Side-chain swaps in a nanobody against an ArsR/SmtB family transcription factor

The surface covered by this nanobody was mostly helical, part of an ArsR/SmtB family transcription factor from an unclassified Ligilactobacillus. One helical stretch presented basic residues, a tyrosine and a histidine. Another presented lysine, glutamine and leucine before running into a loop.

Target sequence: MAKKKDYGEILPAFHREEKVLKALANRKRQYILTLLCHHRQGMTVGALTKQLGITQPAVSHHLQILRNAQLVTYRRKGLESEYYLTWDVPLRTLISDLQKVGRTK

Starting nanobody: QVQLVESGGGVVQTGDSLMLSCTVSGHTSSIKYMGWFRQTPRKQREFVAAINTYFDTTIYGNSVKGRFTVSRDNAKNMVYLRMNSLKPEDTAVYFCAVSRDLPIDVFNSGEYDYWGQGTQVTVSS

Here is the predicted structure of the unmutated complex.
Amino acid sequence: MAKKKDYGEILPAFHREEKVLKALANRKRQYILTLLCHHRQGMTVGALTKQLGITQPAVSHHLQILRNAQLVTYRRKGLESEYYLTWDVPLRTLISDLQKVGRTK
Amino acid sequence: QVQLVESGGGVVQTGDSLMLSCTVSGHTSSIKYMGWFRQTPRKQREFVAAINTYFDTTIYGNSVKGRFTVSRDNAKNMVYLRMNSLKPEDTAVYFCAVSRDLPIDVFNSGEYDYWGQGTQVTVSS
């Protein structure tokens, strides 16, 4: 018989990670994160714009969503901002909780 | 393995239009970019245009922006380059290329995994 604790925590775990899940659920934001994985020193909005082939306001909007989810941040470099990963393991708590459910199989 | 075959090259006059085609075959499921480069004897390969297949956007080199259009037909596994308002400076061998991974620099020919044989475009004065 499954314990209430093993299943009763799943909904709160999804809620805690909702902002990250929403931020990751977009192909353009996935590409931005992939580019930043390869450019650990950071990339400007202009550089990201050239690589993705979308408008600069669209790139800035996606970066704000990623920043609000604490997946990226930026630093000033002259007149430009360089965006880089805020490297923590995203979804760590949710993944751990879901693994507990899978292990009861 | 991916194979690329270009066609549609030829000799045209300044101001003419031309459309190049590229047939893409083999293991195409992981392709992220499909595009075109060109090369003259005295220069390195120059980026012309590409399609991002993950969210369907296009990127153009500065020298062709506004004159050239890249497009694709997924049903036929074809990539096209429509070249309008051709100039003698557009004379080059045109290559179709694809990248399976997200290129670190989409403009860098070294980021592309598979290449066609090339087709000659010559624009007379």
């Amino acid at each position: 018989m499954a314990k209430k604790k093993d299943y009763g925590e799943i909904l709160p775990a999804f809620h805690r990670e909702e902002k990250v899940l929403k931020a990751l659920a977009n192909r353009k934001r996935q590409y931005i994160l992939t580019l930043l994985c390869h450019h650990r020193q950071g990339m400007t909005v202009g550089a990201l714009t050239k690589q993705l082939g979308i408008t600069q306001p669209a790139v800035s909007h996606h970066l704000q969503i990623l920043r609000n989810a604490q997946l990226v941040t930026y630093r000033r470099k002259g007149l430009e901002s360089e965006y880089y990963l805020t490297w923590d393991v995203p979804l760590r708590t949710l993944i751990s909780d879901l693994q507990k459910v899978g292990r009861t199989k | 393995q991916v194979q690329l075959v270009e066609s549609g090259g030829g000799v045209v006059q300044t101001g003419d239009s031309l459309m190049l085609s590229c047939t893409v075959s083999g293991h195409t499921s992981s392709i992220k970019y499909m595009g075109w480069f060109r090369q003259t004897p005295r220069k390195q390969r120059e980026f012309v245009a590409a399609i991002n297949t993950y969210f369907d956007t296009t990127i153009y080199g500065n020298s062709v922006k506004g004159r050239f259009t890249v497009s694709r037909d997924n049903a036929k596994n074809m990539v096209y380059l429509r070249m309008n308002s051709l100039k003698p400076e557009d004379t080059a061998v045109y290559f179709c290329a694809v990248s399976r991974d997200l290129p670190i620099d989409v403009f860098n020919s070294g980021e592309y995994d598979y290449w066609g044989q090339g087709t000659q475009v010559t624009v007379s004065s």

Structures and outcomes alike were computed, with each verdict resting on a score for the predicted interface and none on an experiment. Residues are numbered sequentially along each chain, without an antibody numbering scheme. Each trial altered the current lead, initially the starting nanobody, and was compared with it. CDR1, CDR2 and CDR3 are the nanobody's binding loops.

Trial 1. Swapping Y to F at position 54, in CDR2, was predicted to diminish binding greatly. The tyrosine had rested against target R27 and Y31, hydrogen bonding to R27 through its backbone and to Q30 through its side chain. The variant could not be placed reliably on the target. Phenylalanine lacks only the hydroxyl, which suggested that this group and its bond to Q30 mattered.

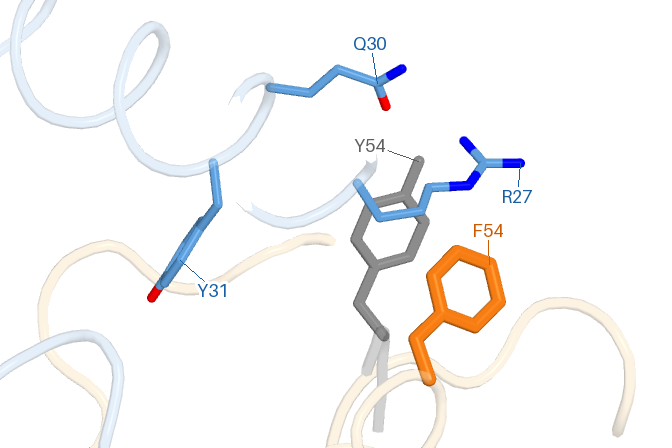
Y to F at position 54, with the old side chain in gray, the new one in orange and target R27, Q30 and Y31 in blue. Throughout, dashed lines are the polar contacts of just the one model drawn; the text follows the consensus of the predictions, so the two can differ.

Trial 2. With L to R at position 102, in CDR3, the modelled interaction got much weaker. Leucine had lain against the ring of target Y31, whereas the arginine variant had no dependable binding arrangement. A long, charged side chain probably suited this nonpolar contact poorly.

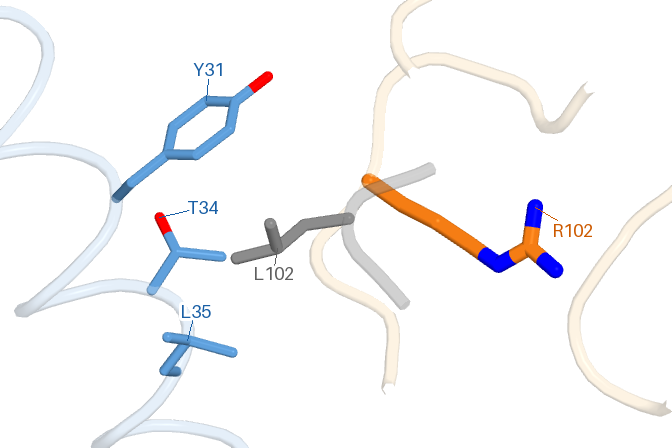
L to R at position 102, overlaid on the earlier pose beside target Y31, T34 and L35.

Trial 3. Two CDR3 swaps, I to L at position 104 and D to E at position 105, had a strongly negative predicted effect. Binder I104 had leaned on target H38 and H39, while D105 had only grazed Q51. The variant's placement was uncertain, and neither swap could be blamed alone. Even changes that preserve charge and polarity alter branching and reach.

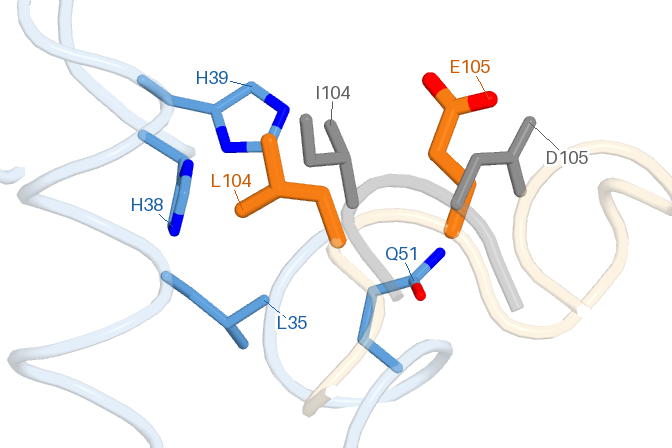
I to L at position 104 and D to E at position 105, overlaid on the earlier pose with target L35, H38, H39 and Q51.

Trial 4. The variant with K to F at position 32, in CDR1, was inferior by the score. Lysine had made no persistent contact with the target, and the phenylalanine variant yielded no trustworthy pose, so the contacts did not explain the decline. The starting nanobody remained the current lead.

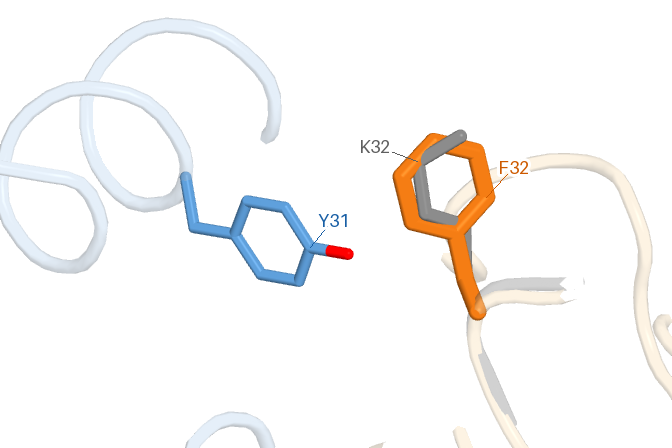
K to F at position 32, overlaid on the earlier pose near target Y31.

Trial 5. Together, F to I at position 55, in CDR2, and L to V at position 102 were predicted to boost binding. Isoleucine kept the phenylalanine's partners, target R27, K28, Y31 and L52. Valine stayed against target Y31 and also met T34, while binder I59 lost its packing against target G53. Smaller side chains that branch near the backbone may have fitted more neatly around Y31, though their separate contributions were unknown. Both swaps were carried forward.

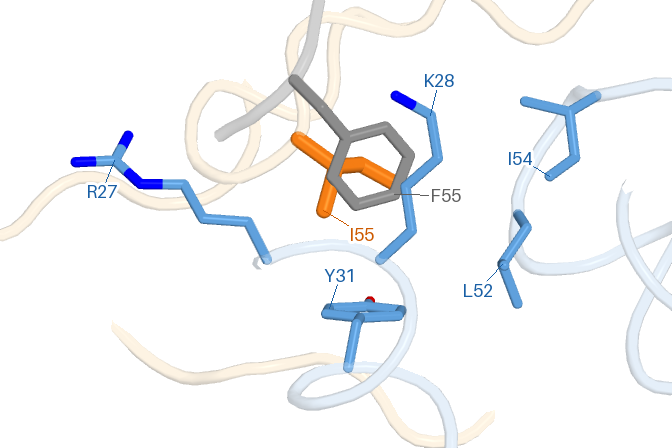
F to I at position 55 among target R27, K28, Y31, L52 and I54.

Trial 6. After Y to H at position 33, in CDR1, and T to L at position 58, in CDR2, the modelled interaction got stronger. In the current lead, binder Y33 had packed against target Y31 and hydrogen bonded to it, yet histidine made no consistent contact in this model. Position 58 merely brushed target G53 before and after. The contacts thus offered no clear reason for the gain. Both swaps joined the current lead.

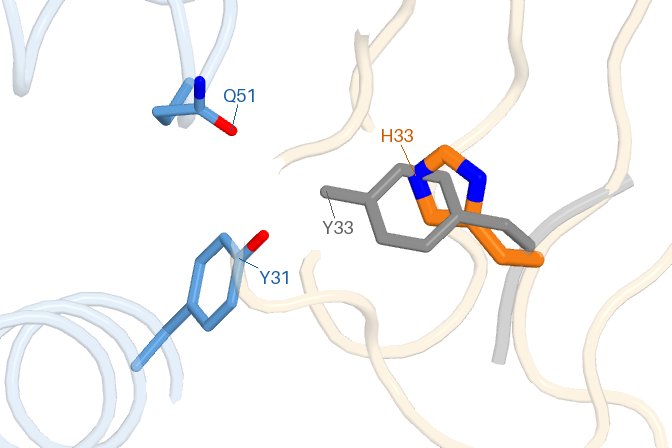
Y to H at position 33, with target Y31 and Q51.

Trial 7. Changing I to W at position 55 gave a design far inferior by the score. Tryptophan retained the contacts with target R27, K28, Y31 and L52 and added a hydrogen bond to the L52 backbone, while binder I59 regained target G53. These additions did not account for the result. Since isoleucine had also replaced an aromatic residue in trial 5, one possible reading was that bulky rings crowded this site.

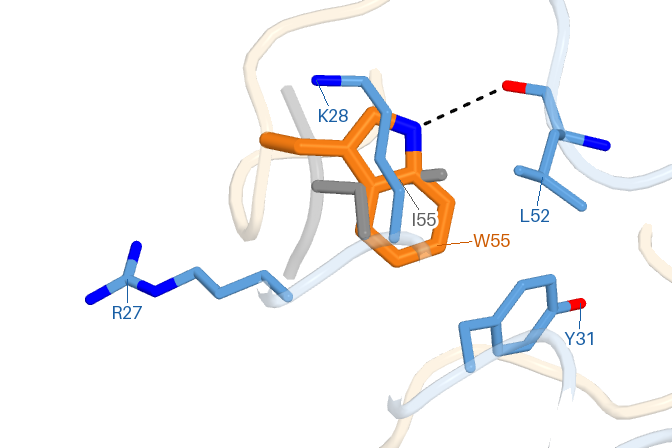
I to W at position 55, with target R27, K28, Y31 and L52.

Trial 8. The predicted effect of T to I at position 57, in CDR2, was sharply negative. Threonine had hydrogen bonded to the backbone of target L52 and nestled against target I54. Isoleucine, which has no hydroxyl, simply packed against L52. Binder I55 also lost its hold on target L52, and V106 its packing against Q51, suggesting that the small polar residue had helped seat both CDR2 and CDR3.

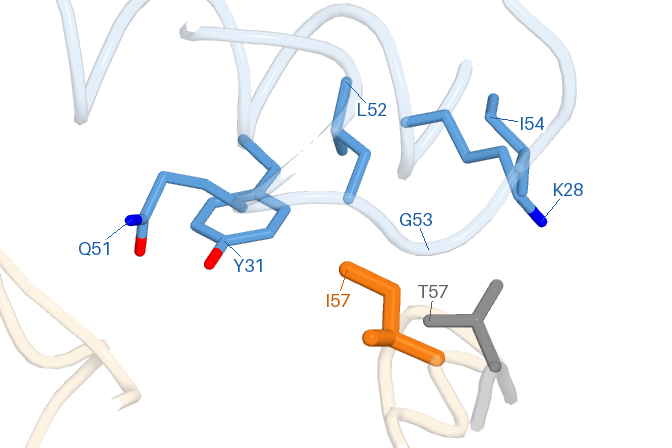
T to I at position 57, with target K28, Y31, Q51, L52, G53 and I54.

Trial 9. A swap of Y to I at position 54 weakened the modelled interaction. The backbone hydrogen bond to target R27 survived, but the packing against R27 and the bond to Q30 disappeared. A short nonpolar side chain apparently could not stand in for the reach and polar tip of tyrosine.

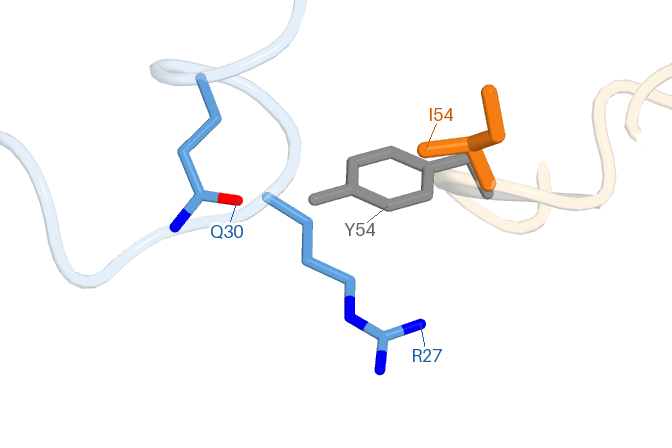
Y to I at position 54 beside target R27 and Q30.

Trial 10. Pairing Y to M at position 54 with I to V at position 59, both in CDR2, was predicted to diminish binding. Methionine only skimmed target R27, without the hydrogen bonds to R27 and Q30. Position 59 stayed loosely beside target K50 through G53, and binder V106 lost its packing against Q51. The losses at position 54 were the likelier cause, although the trial did not separate the swaps.

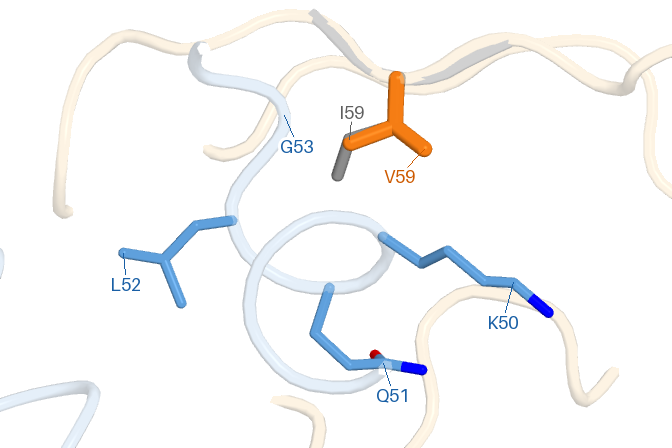
I to V at position 59, with target K50, Q51, L52 and G53.

Trial 11. With T to D at position 57, the modelled interaction got far weaker. Aspartate formed a salt bridge with target K28 and touched G53, but gave up the bond to the L52 backbone and the contact with target I54. As in trial 8, binder I55 and V106 lost their packing against L52 and Q51, respectively. Neither isoleucine nor charged aspartate can donate a side-chain hydrogen bond, which may be why neither could replace threonine.

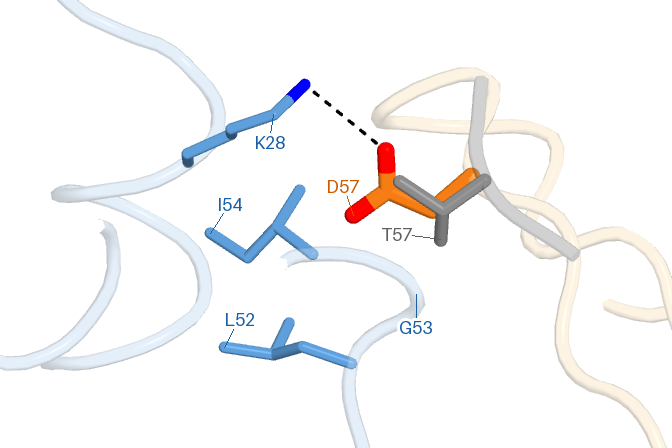
T to D at position 57, with target K28, L52, G53 and I54.

Trial 12. The design carrying Y to V at position 54 was markedly inferior by the score. Valine made only glancing contact with target R27, and the hydrogen bonds to R27 and Q30 were both absent. It was probably too short and nonpolar to do the tyrosine's job. The current lead was still the design from trial 6.

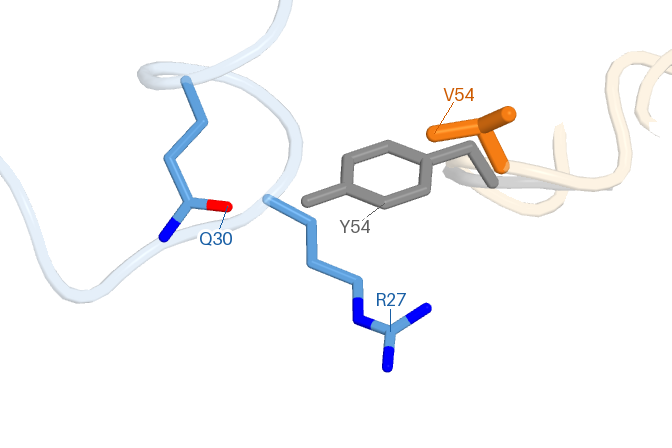
Y to V at position 54 beside target R27 and Q30.

Trial 13. For N to I at position 108, in CDR3, the predicted effect was positive. Neither residue had a lasting contact with the target. Elsewhere, however, binder Y54 regained its packing against target Y31, and the backbone of V102 formed a hydrogen bond to target H38. The benefit was presumably indirect, perhaps through the shape of CDR3. The swap was kept in the current lead.

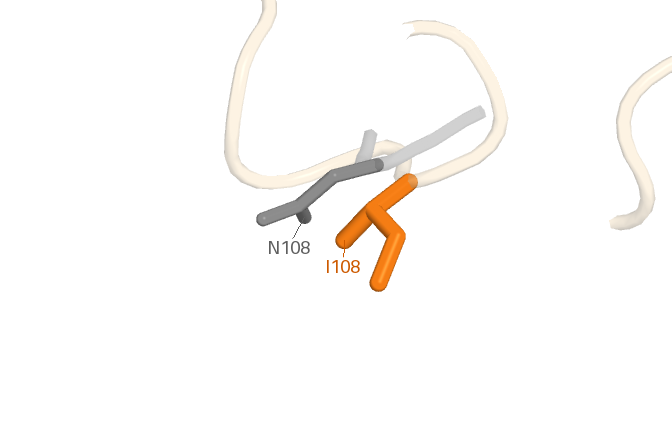
N to I at position 108, with no target residue near enough to be drawn.

Trial 14. The CDR3 swaps D to K at position 105 and V to I at position 106 left the modelled interaction weaker. Both original residues had hydrogen bonded to target Q51, V106 through its backbone, and both bonds vanished, although I106 still lay against Q51. Binder H33 and N52, which by then contacted target Y31 in the current lead, lost those contacts. New backbone bonds from binder P103 to Y31 and from I104 to Q51 evidently did not compensate.

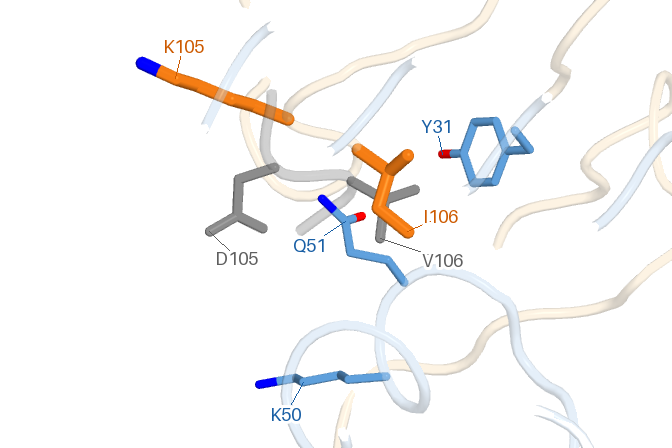
D to K at position 105 and V to I at position 106, with target Y31, K50 and Q51.

Trial 15. Swapping Y to L at position 54 was predicted to diminish binding substantially. Leucine preserved the backbone bond to target R27 and the contact with Y31, but lost the R27 packing and the Q30 bond. Binder H33 and I59 also stopped packing against target Y31 and L52, respectively, and V102 lost its bond to H38. Like every other replacement tried here, leucine lacked the hydroxyl, supporting the inference that nonpolar bulk was not enough.

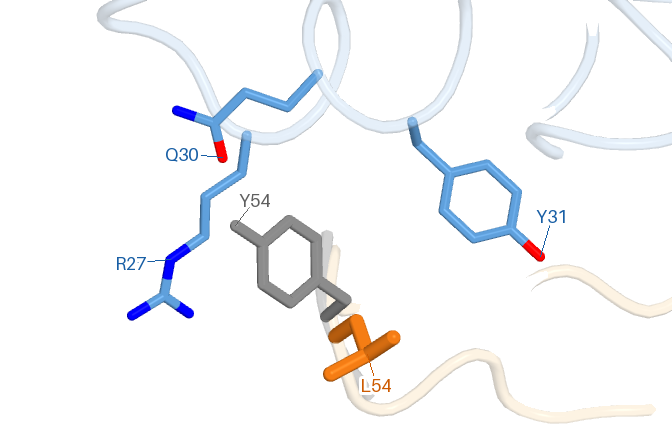
Y to L at position 54, with target R27, Q30 and Y31.

Trial 16. Combining L to D at position 58 with I to R at position 104 left predicted binding essentially unchanged. Position 58 remained at the fringe of target G53. Arginine kept the isoleucine's packing against target H38 and its backbone bond to H39, and added a bond to the H38 backbone, while binder Y54 lost its packing against Y31. Gains and losses may have cancelled. Neither swap was adopted.

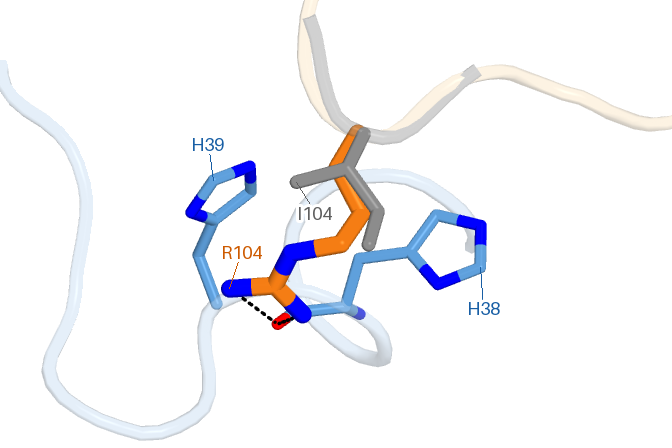
I to R at position 104 beside target H38 and H39.

Trial 17. The predicted effect of L to W at position 58 with F to L at position 107, in CDR3, was strongly negative. Phenylalanine had lain against target K50, whose long hydrocarbon stem can support a ring, while leucine scarcely reached K50 and Q51. Position 58 still just brushed target G53. Binder H33 lost its bond to target Y31, T57 its contact with I54, and V102 its contact with T34. Removing the ring was a plausible cause, but the added bulk at position 58 could not be excluded.

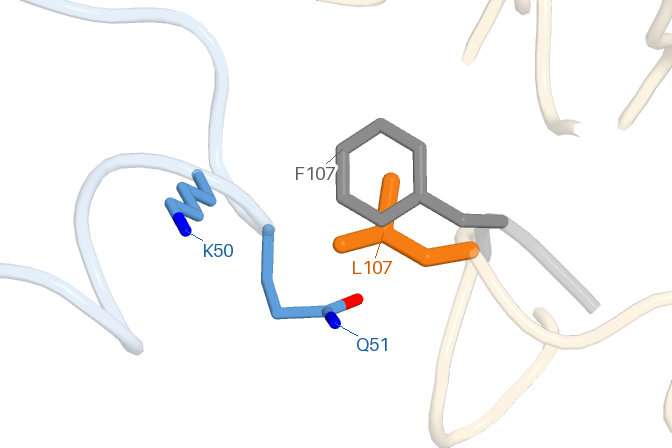
F to L at position 107 beside target K50 and Q51.

The best design overall was the one from trial 13, far superior to the start by the score and with a confidently predicted interface. It carried Y to H at position 33, F to I at position 55, T to L at position 58, L to V at position 102 and N to I at position 108.

Final nanobody: QVQLVESGGGVVQTGDSLMLSCTVSGHTSSIKHMGWFRQTPRKQREFVAAINTYIDTLIYGNSVKGRFTVSRDNAKNMVYLRMNSLKPEDTAVYFCAVSRDVPIDVFISGEYDYWGQGTQVTVSS

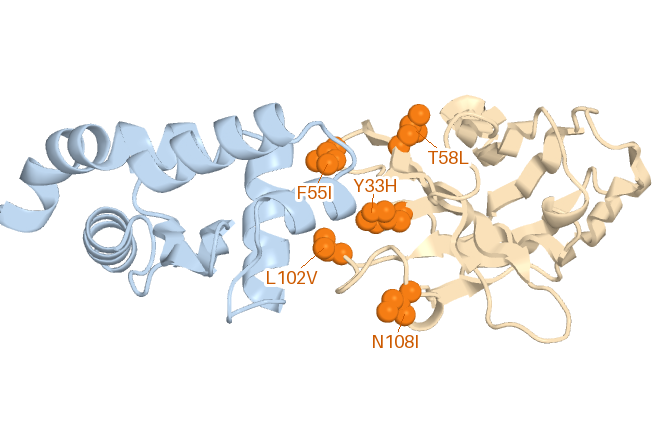
The final complex, with the target in pale blue, the binder in pale orange and the side chains that differ from the start as orange spheres.

The predictions favored a binder that surrounded target Y31, as the final design did with H33, N52, Y54, I55 and V102. Compact, branched nonpolar residues were favored as a pair at positions 55 and 102, with V102 also reaching target T34, L35 and H38. Two hydroxyl-bearing residues outperformed every replacement tried: binder Y54, bonded to target Q30, and T57, bonded to the backbone of target L52.

Along CDR3, the predictions favored keeping D105 and V106 at target Q51 and the F107 ring against target K50, although this evidence came from paired swaps. Binder I104 covered target H38 and H39, and arginine there was tolerated alongside aspartate at position 58. Isoleucine was preferred over asparagine at position 108 without any steady contact of its own.

The predictions argued against replacing Y54 or T57, and against tryptophan at position 55, arginine at position 102 and phenylalanine at position 32. A new hydrogen bond or salt bridge was no guarantee of stronger predicted binding, particularly when established contacts were lost in exchange.